Researcher: The target is an ATP-dependent Zn protease from Oceanimonas, possibly a single domain of it: MGRVEWLWLPALEDSVKARIDSGAKTSSMSATDIIEFEREGEAWIRFRFRHDNHLAQLEAPLSRYVRIRQANSKKADRRPVVLLPVRVGDLEKNVEFTLKDRTRMLYPVLLGREFMSDDVLIDPSRLFVQPKFKP

The starting minibinder is: GKEYYEANLKMKSQKQAKKAYRFLRKKGYLQYENELNSFRIMVEEDEDGKIWLTIEVEKDEDSKEVVPDPKKVAKLVKKEFGLN

Backbone model:
Amino acid sequence: MGRVEWLWLPALEDSVKARIDSGAKTSSMSATDIIEFEREGEAWIRFRFRHDNHLAQLEAPLSRYVRIRQANSKKADRRPVVLLPVRVGDLEKNVEFTLKDRTRMLYPVLLGREFMSDDVLIDPSRLFVQPKFKP
Amino acid sequence: GKEYYEANLKMKSQKQAKKAYRFLRKKGYLQYENELNSFRIMVEEDEDGKIWLTIEVEKDEDSKEVVPDPKKVAKLVKKEFGLN
Repeated sequence: MGRVEWLWLPALEDSVKARIDSGAKTSSMSATDIIEFEREGEAWIRFRFRHDNHLAQLEAPLSRYVRIRQANSKKADRRPVVLLPVRVGDLEKNVEFTLKDRTRMLYPVLLGREFMSDDVLIDPSRLFVQPKFKP
Repeated sequence: GKEYYEANLKMKSQKQAKKAYRFLRKKGYLQYENELNSFRIMVEEDEDGKIWLTIEVEKDEDSKEVVPDPKKVAKLVKKEFGLN
């Protein structure tokens, strides 16, 4: 893998650019308008994802919240972690994404070491080593 | 003003925490938020990677609504799951 790859998101029915980042433990995905809801007794998240020039609506099962330490606040900031199927080249897996606002970042998705634990090799000098999935 | 109450239970795993979430739902403890109060049940991970079940109430000080007590709700989970 290069430092950036095409990530196929079945939930979006399209591919997006993802940074491949061995310096990050967890994966993250850009999200706004985050709403928790329940489906069949389980917690789910509905959120907006900027794709091209539109805000797509996505829904995913909620795995948990991660607490974010706040030095100057009594209230913990919390970010949902959701589970989504993804594909990069021939690699298909369910990936946990921490949702946060990444609108100021170059790429809407970051894939961390938890994604890479299945023997992924990264060449930071290269881009788009894996083929873009065409369903 | 708002009054804030919470209880935090250390869980063995995310799976156990989700079972506790479903147990509380079956007991009638459903999450809600209105203009005066909120009641939330959350599975959380802390900085050390430990998993918690967090029960949280935010209550307007002038509210006369009866809201669940997080410590009493946590006690139900402790009993059902054999926790300390």

Modeller: All structures here are computed, so every effect on binding is a prediction rather than a measurement.

Researcher: What does Lys18Ala/Arg25Ile do in the binder's first helix?

Modeller: Lys18 hydrogen-bonds to the backbone of target Leu62 and rests against Ser63, while Arg25 forms a salt bridge with target Glu38 and touches Gly41. Predicted affinity decreases sharply, and the binder has no reliable placement. Neither replacement can make those polar contacts, which may explain it, though their effects can't be separated.

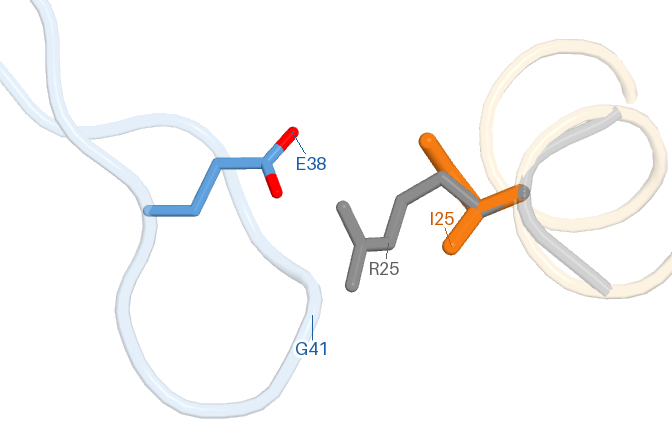
Arg25Ile is overlaid on the earlier design's pose near target Glu38 and Gly41, with the old side chain gray, the new one orange and target residues blue. The close-ups each come from a single predicted structure, whose polar contacts are dashed; the text goes by what most predictions agree on, which may be fewer bonds.

Researcher: What about Tyr21Arg, in the same helix?

Modeller: Tyr21 hydrogen-bonds to target Glu38. Predicted affinity is essentially unchanged. Arginine makes a salt bridge with that glutamate, apparently an even trade, and the starting design remains the template for further mutations.

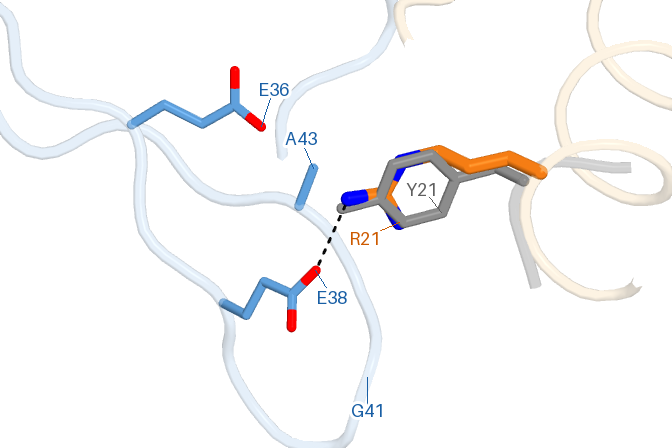
Tyr21Arg is shown with target Glu36, Glu38, Gly41 and Ala43.

Researcher: And Tyr21Arg/Leu53Val?

Modeller: Tyr21 has its bond to target Glu38, while Leu53, in the binder's third strand, has no lasting contact with the target. Predicted affinity increases, and this variant becomes the template. Arg21 now pairs with target Glu36, and Val53 stays off the interface. Since Tyr21Arg alone is neutral, valine may help indirectly, perhaps through the binder's internal packing, but the contacts don't establish how.

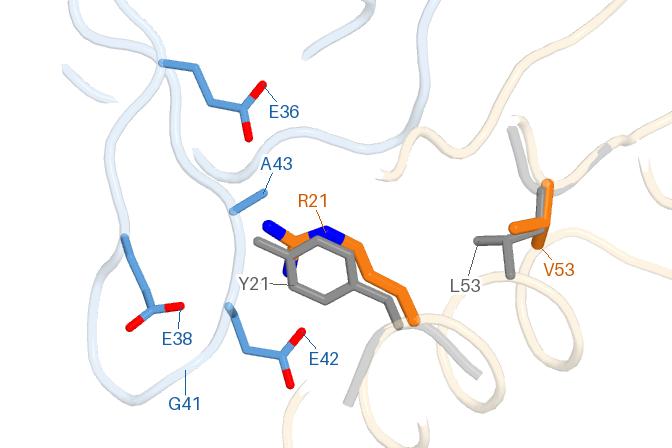
Tyr21Arg/Leu53Val is shown with target Glu36, Glu38, Gly41, Glu42 and Ala43.

Researcher: How does Leu36Asn fare?

Modeller: Leu36 sits in a binder loop and doesn't engage the target. Predicted affinity holds about level. Asparagine doesn't engage it either, probably why the swap matters little, and it isn't carried forward.

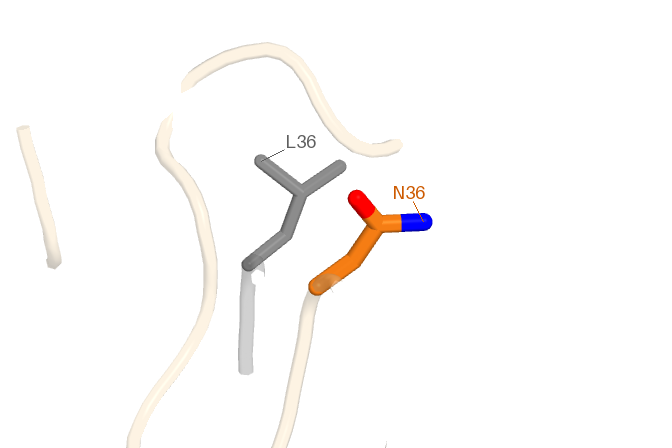
Leu36Asn is shown, with no target residue near enough to draw.

Researcher: What happens with Arg25Met/Glu58Ala?

Modeller: Arg25 pairs with target Glu38, and Glu58, in the binder's third strand, with target Lys75. There is a large decrease in predicted affinity. Met25 lies against target Gly41, and Ala58 falls out of contact. Losing either charge pair, or both, could be responsible.

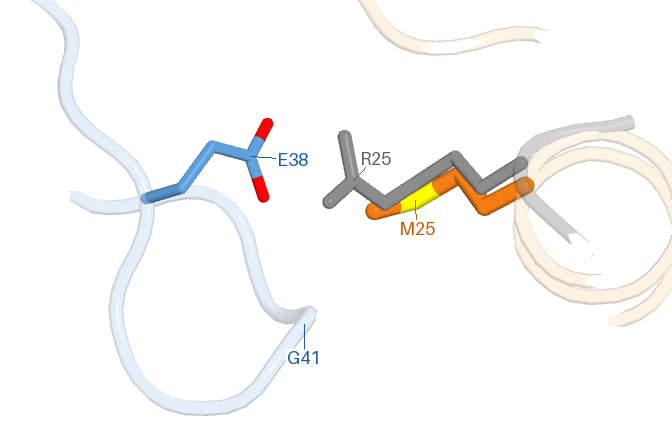
Arg25Met is shown with target Glu38 and Gly41.

Researcher: And Arg25Tyr by itself?

Modeller: Arg25 both lies along target Glu38 and complements its charge. Predicted affinity decreases steeply. Tyrosine keeps the packing without the salt bridge. Binder Lys18 also loses its bond to target Leu62, although binder Gln14 and Glu47 gain contacts. Together with the isoleucine and methionine variants, this suggests that position 25 needs positive charge and that bulk is no substitute.

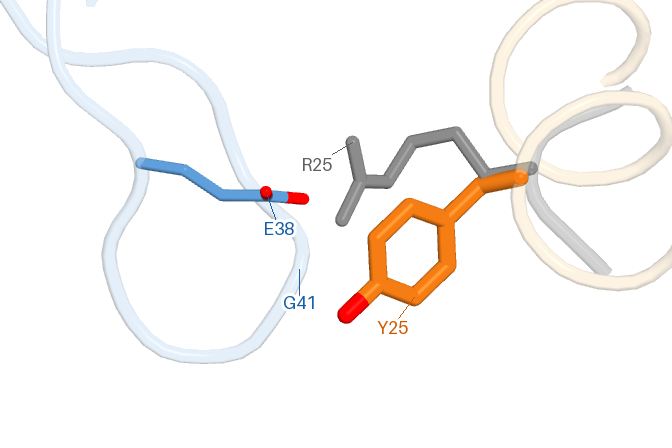
Arg25Tyr is shown with target Glu38 and Gly41.

Researcher: What does Arg22Lys/Glu56Trp do?

Modeller: Arg22, in the first helix, forms a salt bridge with target Glu42, and Glu56, in the third strand, forms one with target Arg78. This pair decreases predicted affinity. Lys22 preserves its bridge, whereas Trp56 only leans on target Lys75 and Arg78. Among other shifts, binder Glu58 loses its bridge to Lys75. Trading charge pairs for a bulky ring is the likelier cause, though neither mutation is isolated.

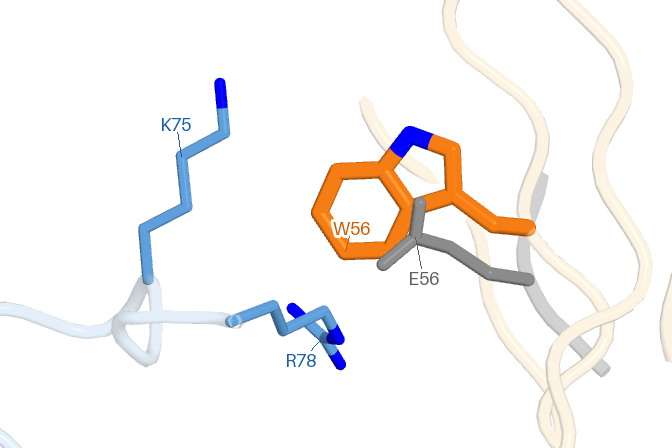
Glu56Trp is shown with target Lys75 and Arg78.

Researcher: What about Thr54Arg, also in the third strand?

Modeller: Thr54 only grazes target Arg67 and Arg78. Predicted affinity decreases heavily, and no dependable binding arrangement emerges. A long, positive side chain here would plausibly crowd and repel those arginines, so even a marginal contact may limit what fits.

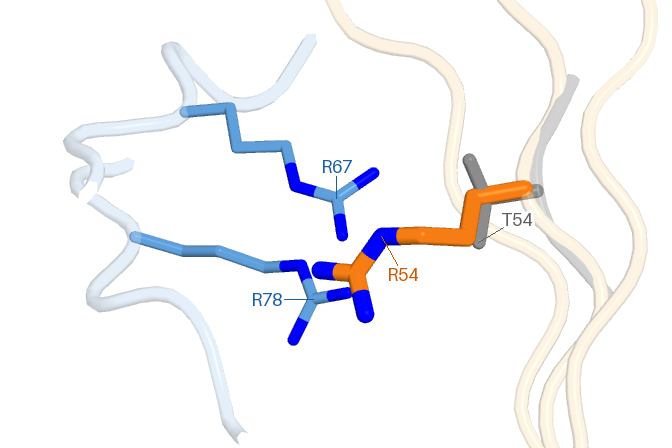
Thr54Arg is overlaid on the earlier design's pose near target Arg67 and Arg78.

Researcher: And Asn8Arg, in the first strand?

Modeller: Asn8 just brushes target Arg67. Here predicted affinity increases, so Arg8 joins Arg21 and Val53 in the template. The new side chain lies against Arg67 despite their like charges. Arginines can stack their flat ends, especially with acidic groups nearby, so the added packing may outweigh the repulsion.

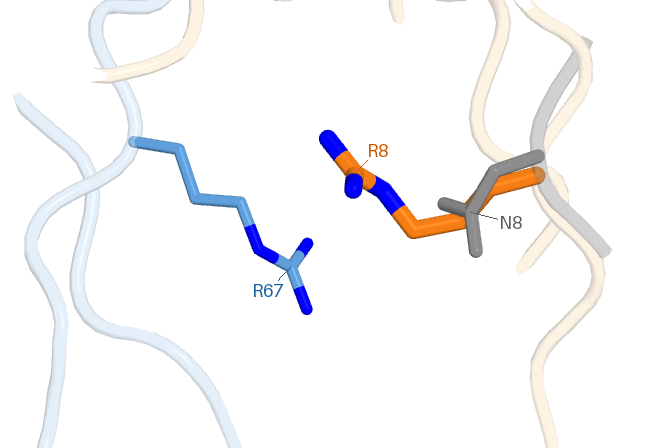
Asn8Arg is shown with target Arg67.

Researcher: How does Lys18Glu compare with that template?

Modeller: Lys18 donates a hydrogen bond to the backbone of target Leu62 and touches Ser63. Reversing the charge decreases predicted affinity. Glu18 hardly reaches Ser63, and binder Gln14 swaps its packing there for a bond to the serine's backbone. Glutamate, like the earlier alanine, cannot donate to a backbone carbonyl, which probably contributes.

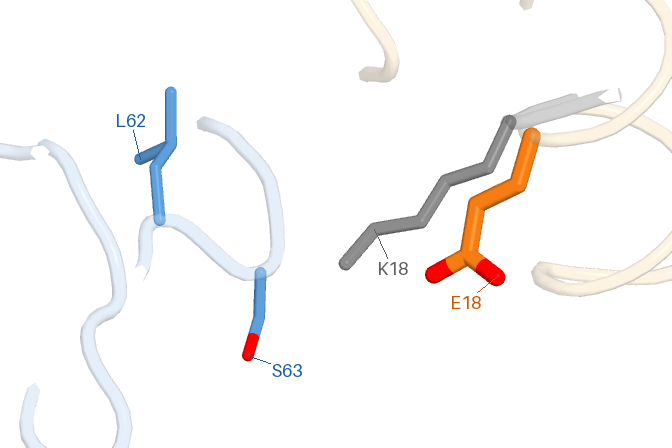
Lys18Glu is shown with target Leu62 and Ser63.

Researcher: What comes of Gln14Glu/Glu44Val?

Modeller: Gln14, in the first helix, touches target Ser63 and hydrogen-bonds to Arg64. Glu44, in the second strand, bridges target Arg67 and Arg78. The decrease in predicted affinity is large. Glu14 gains a salt bridge with Arg64 but sits near the like charge of target Glu96. Val44 keeps only packing against Arg78, and binder Glu6 and Arg8 lose their interactions with Arg67. Disruption of that charged cluster is a plausible cause, but either mutation could contribute.

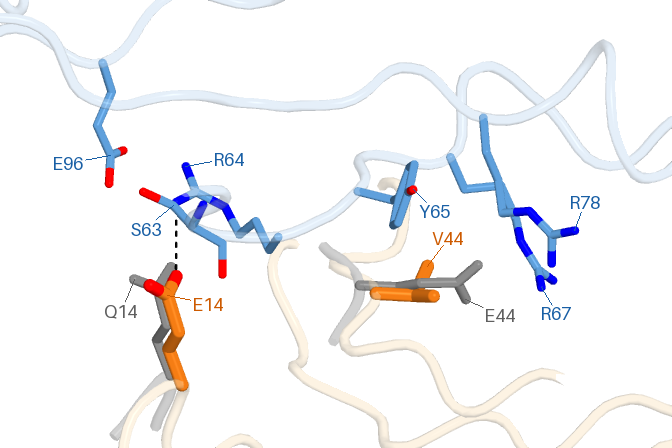
Gln14Glu/Glu44Val is shown with target Ser63, Arg64, Tyr65, Arg67, Arg78 and Glu96.

Researcher: What about Glu6Gln, in the first strand?

Modeller: In this template, Glu6 forms salt bridges with target Arg67 and Arg78. Predicted affinity decreases markedly. Gln6 scarcely meets either arginine, and the binder shifts on the target. Because glutamine is nearly the same shape, the negative charge seems to be what counts.

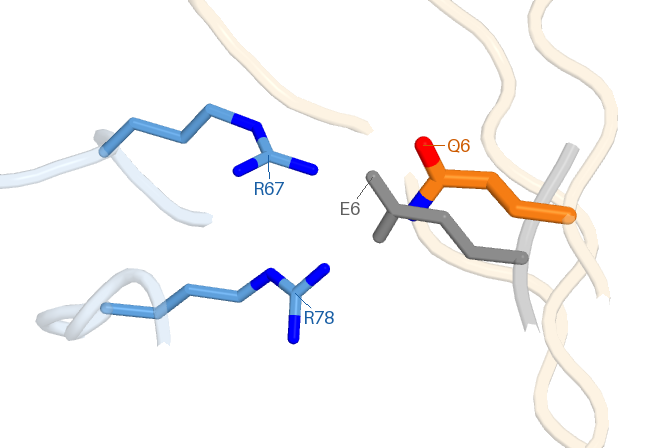
Glu6Gln is shown with target Arg67 and Arg78.

Researcher: And Met42Asp/Val43Ala, in the second strand?

Modeller: Met42 nestles against target Tyr65 and Arg78. Val43 touches target Arg64 and pairs with Tyr65 backbone to backbone. Together the mutations greatly decrease predicted affinity, leaving the binder's position uncertain. Both shed nonpolar surface, and aspartate and alanine favor strands less, so the pairing with the target's strand may weaken. Their individual shares are unknown.

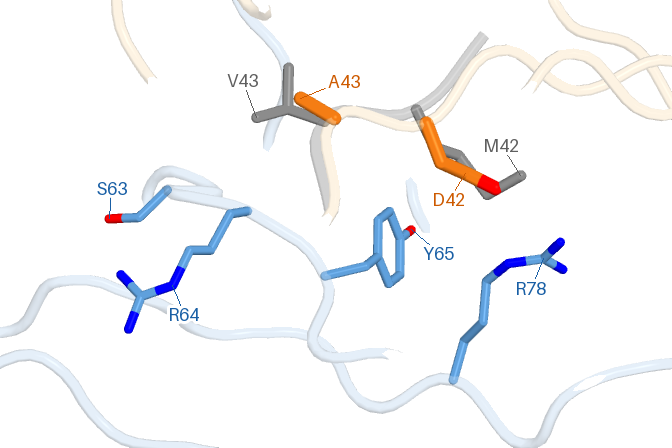
Met42Asp/Val43Ala is overlaid on the earlier design's pose near target Ser63, Arg64, Tyr65 and Arg78.

Researcher: What does Gln14Lys do?

Modeller: Gln14 rests on target Ser63 and bonds to Arg64. A steep decrease in predicted affinity follows. Lys14 bonds to Ser63 and forms a salt bridge with target Glu96, but brings positive charge close to Arg64, and binder Lys18 loses its bond to target Leu62. With opposite target charges nearby, either charge at position 14 may meet repulsion that neutral glutamine avoids.

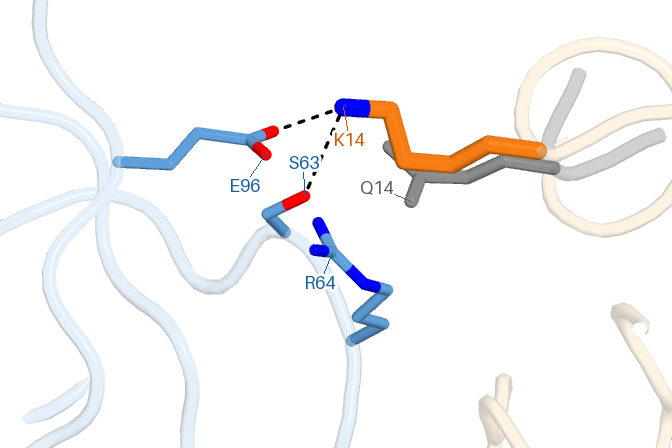
Gln14Lys is shown with target Ser63, Arg64 and Glu96.

Researcher: How about Arg8Asn/Gln14Leu?

Modeller: Arg8 lies against target Arg67, and Gln14 contacts target Ser63 and Arg64. Predicted affinity decreases substantially. Asn8 only skims Arg67, and Leu14 touches Arg64 without a hydrogen bond. Binder Glu6 loses its bridge to Arg67, and binder Lys18 its bond to target Leu62. Undoing Asn8Arg probably accounts for some of the loss, and leucine's lack of a polar group may add to it.

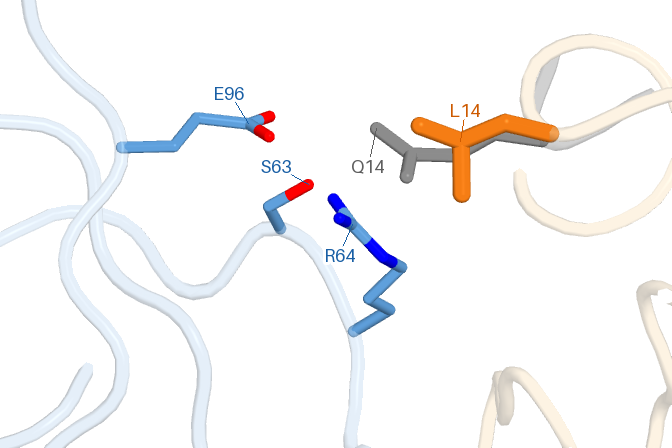
Gln14Leu is shown with target Ser63, Arg64 and Glu96.

Researcher: And Arg40Lys/Glu44Asp, in the second strand?

Modeller: Arg40 pairs with target Glu36, hydrogen-bonds to Tyr65 and lies near Arg78. Glu44 bridges target Arg67 and Arg78. Although both charges are preserved, predicted affinity decreases sharply. Lys40 makes no sustained contact, and Asp44 touches Tyr65 and Arg67 but bridges only Arg78. Reach and shape appear to matter as well as charge, at one position or both.

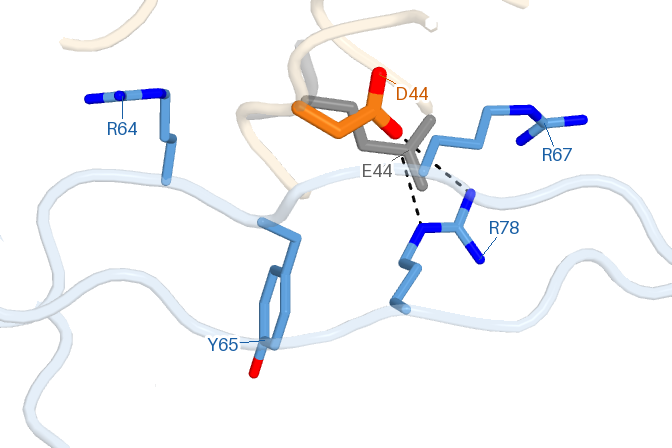
Glu44Asp is shown with target Arg64, Tyr65, Arg67 and Arg78.

Researcher: Which design is best overall?

Modeller: The template carrying Asn8Arg/Tyr21Arg/Leu53Val has a confidently modelled interface and far higher predicted affinity than the start. Its sequence is: GKEYYEARLKMKSQKQAKKARRFLRKKGYLQYENELNSFRIMVEEDEDGKIWVTIEVEKDEDSKEVVPDPKKVAKLVKKEFGLN

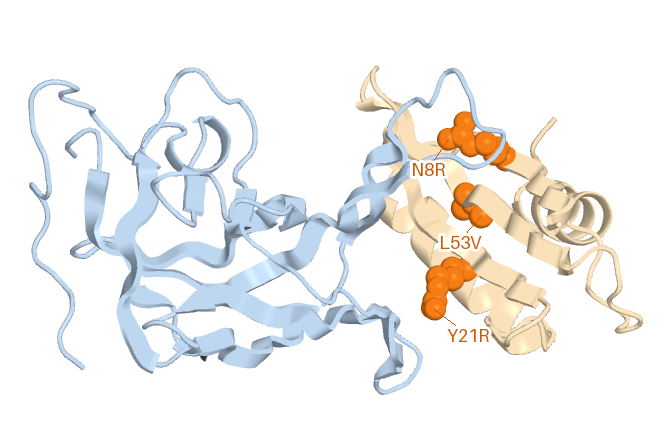
The final complex shows the target in pale blue and the binder in pale orange, with side chains that differ from the start as orange spheres.

Researcher: What does this target want from a binder?

Modeller: The predictions favor a strand that pairs with the target's own. Binder Val43 and Glu45 bond to the backbone of target Tyr65, Glu45 also to that of Arg67, and Met42 supplies nonpolar packing alongside.

Around it, they favor complementary charges. Binder glutamates 6, 44 and 56 face target Arg67 and Arg78, while glutamates 45, 47 and 58 meet target Arg64, Arg69 and Lys75, respectively. Binder arginines 21, 22, 25 and 40 face the acidic patch of target Glu36, Glu38 and Glu42, with Arg21 pairing with Glu38 in the final model. Single mutations support the charges at positions 6 and 25 most directly.

The predictions also favor neutral, polar Gln14, a hydrogen-bond donor such as Lys18, Arg8 against target Arg67, and Val53 in combination with Arg21. They argue against removing the paired charges, charging position 14 or putting arginine at position 54. More tentatively, since those mutations come in pairs, they disfavor shorter side chains at positions 40 and 42 to 44, and a bulky ring at 56.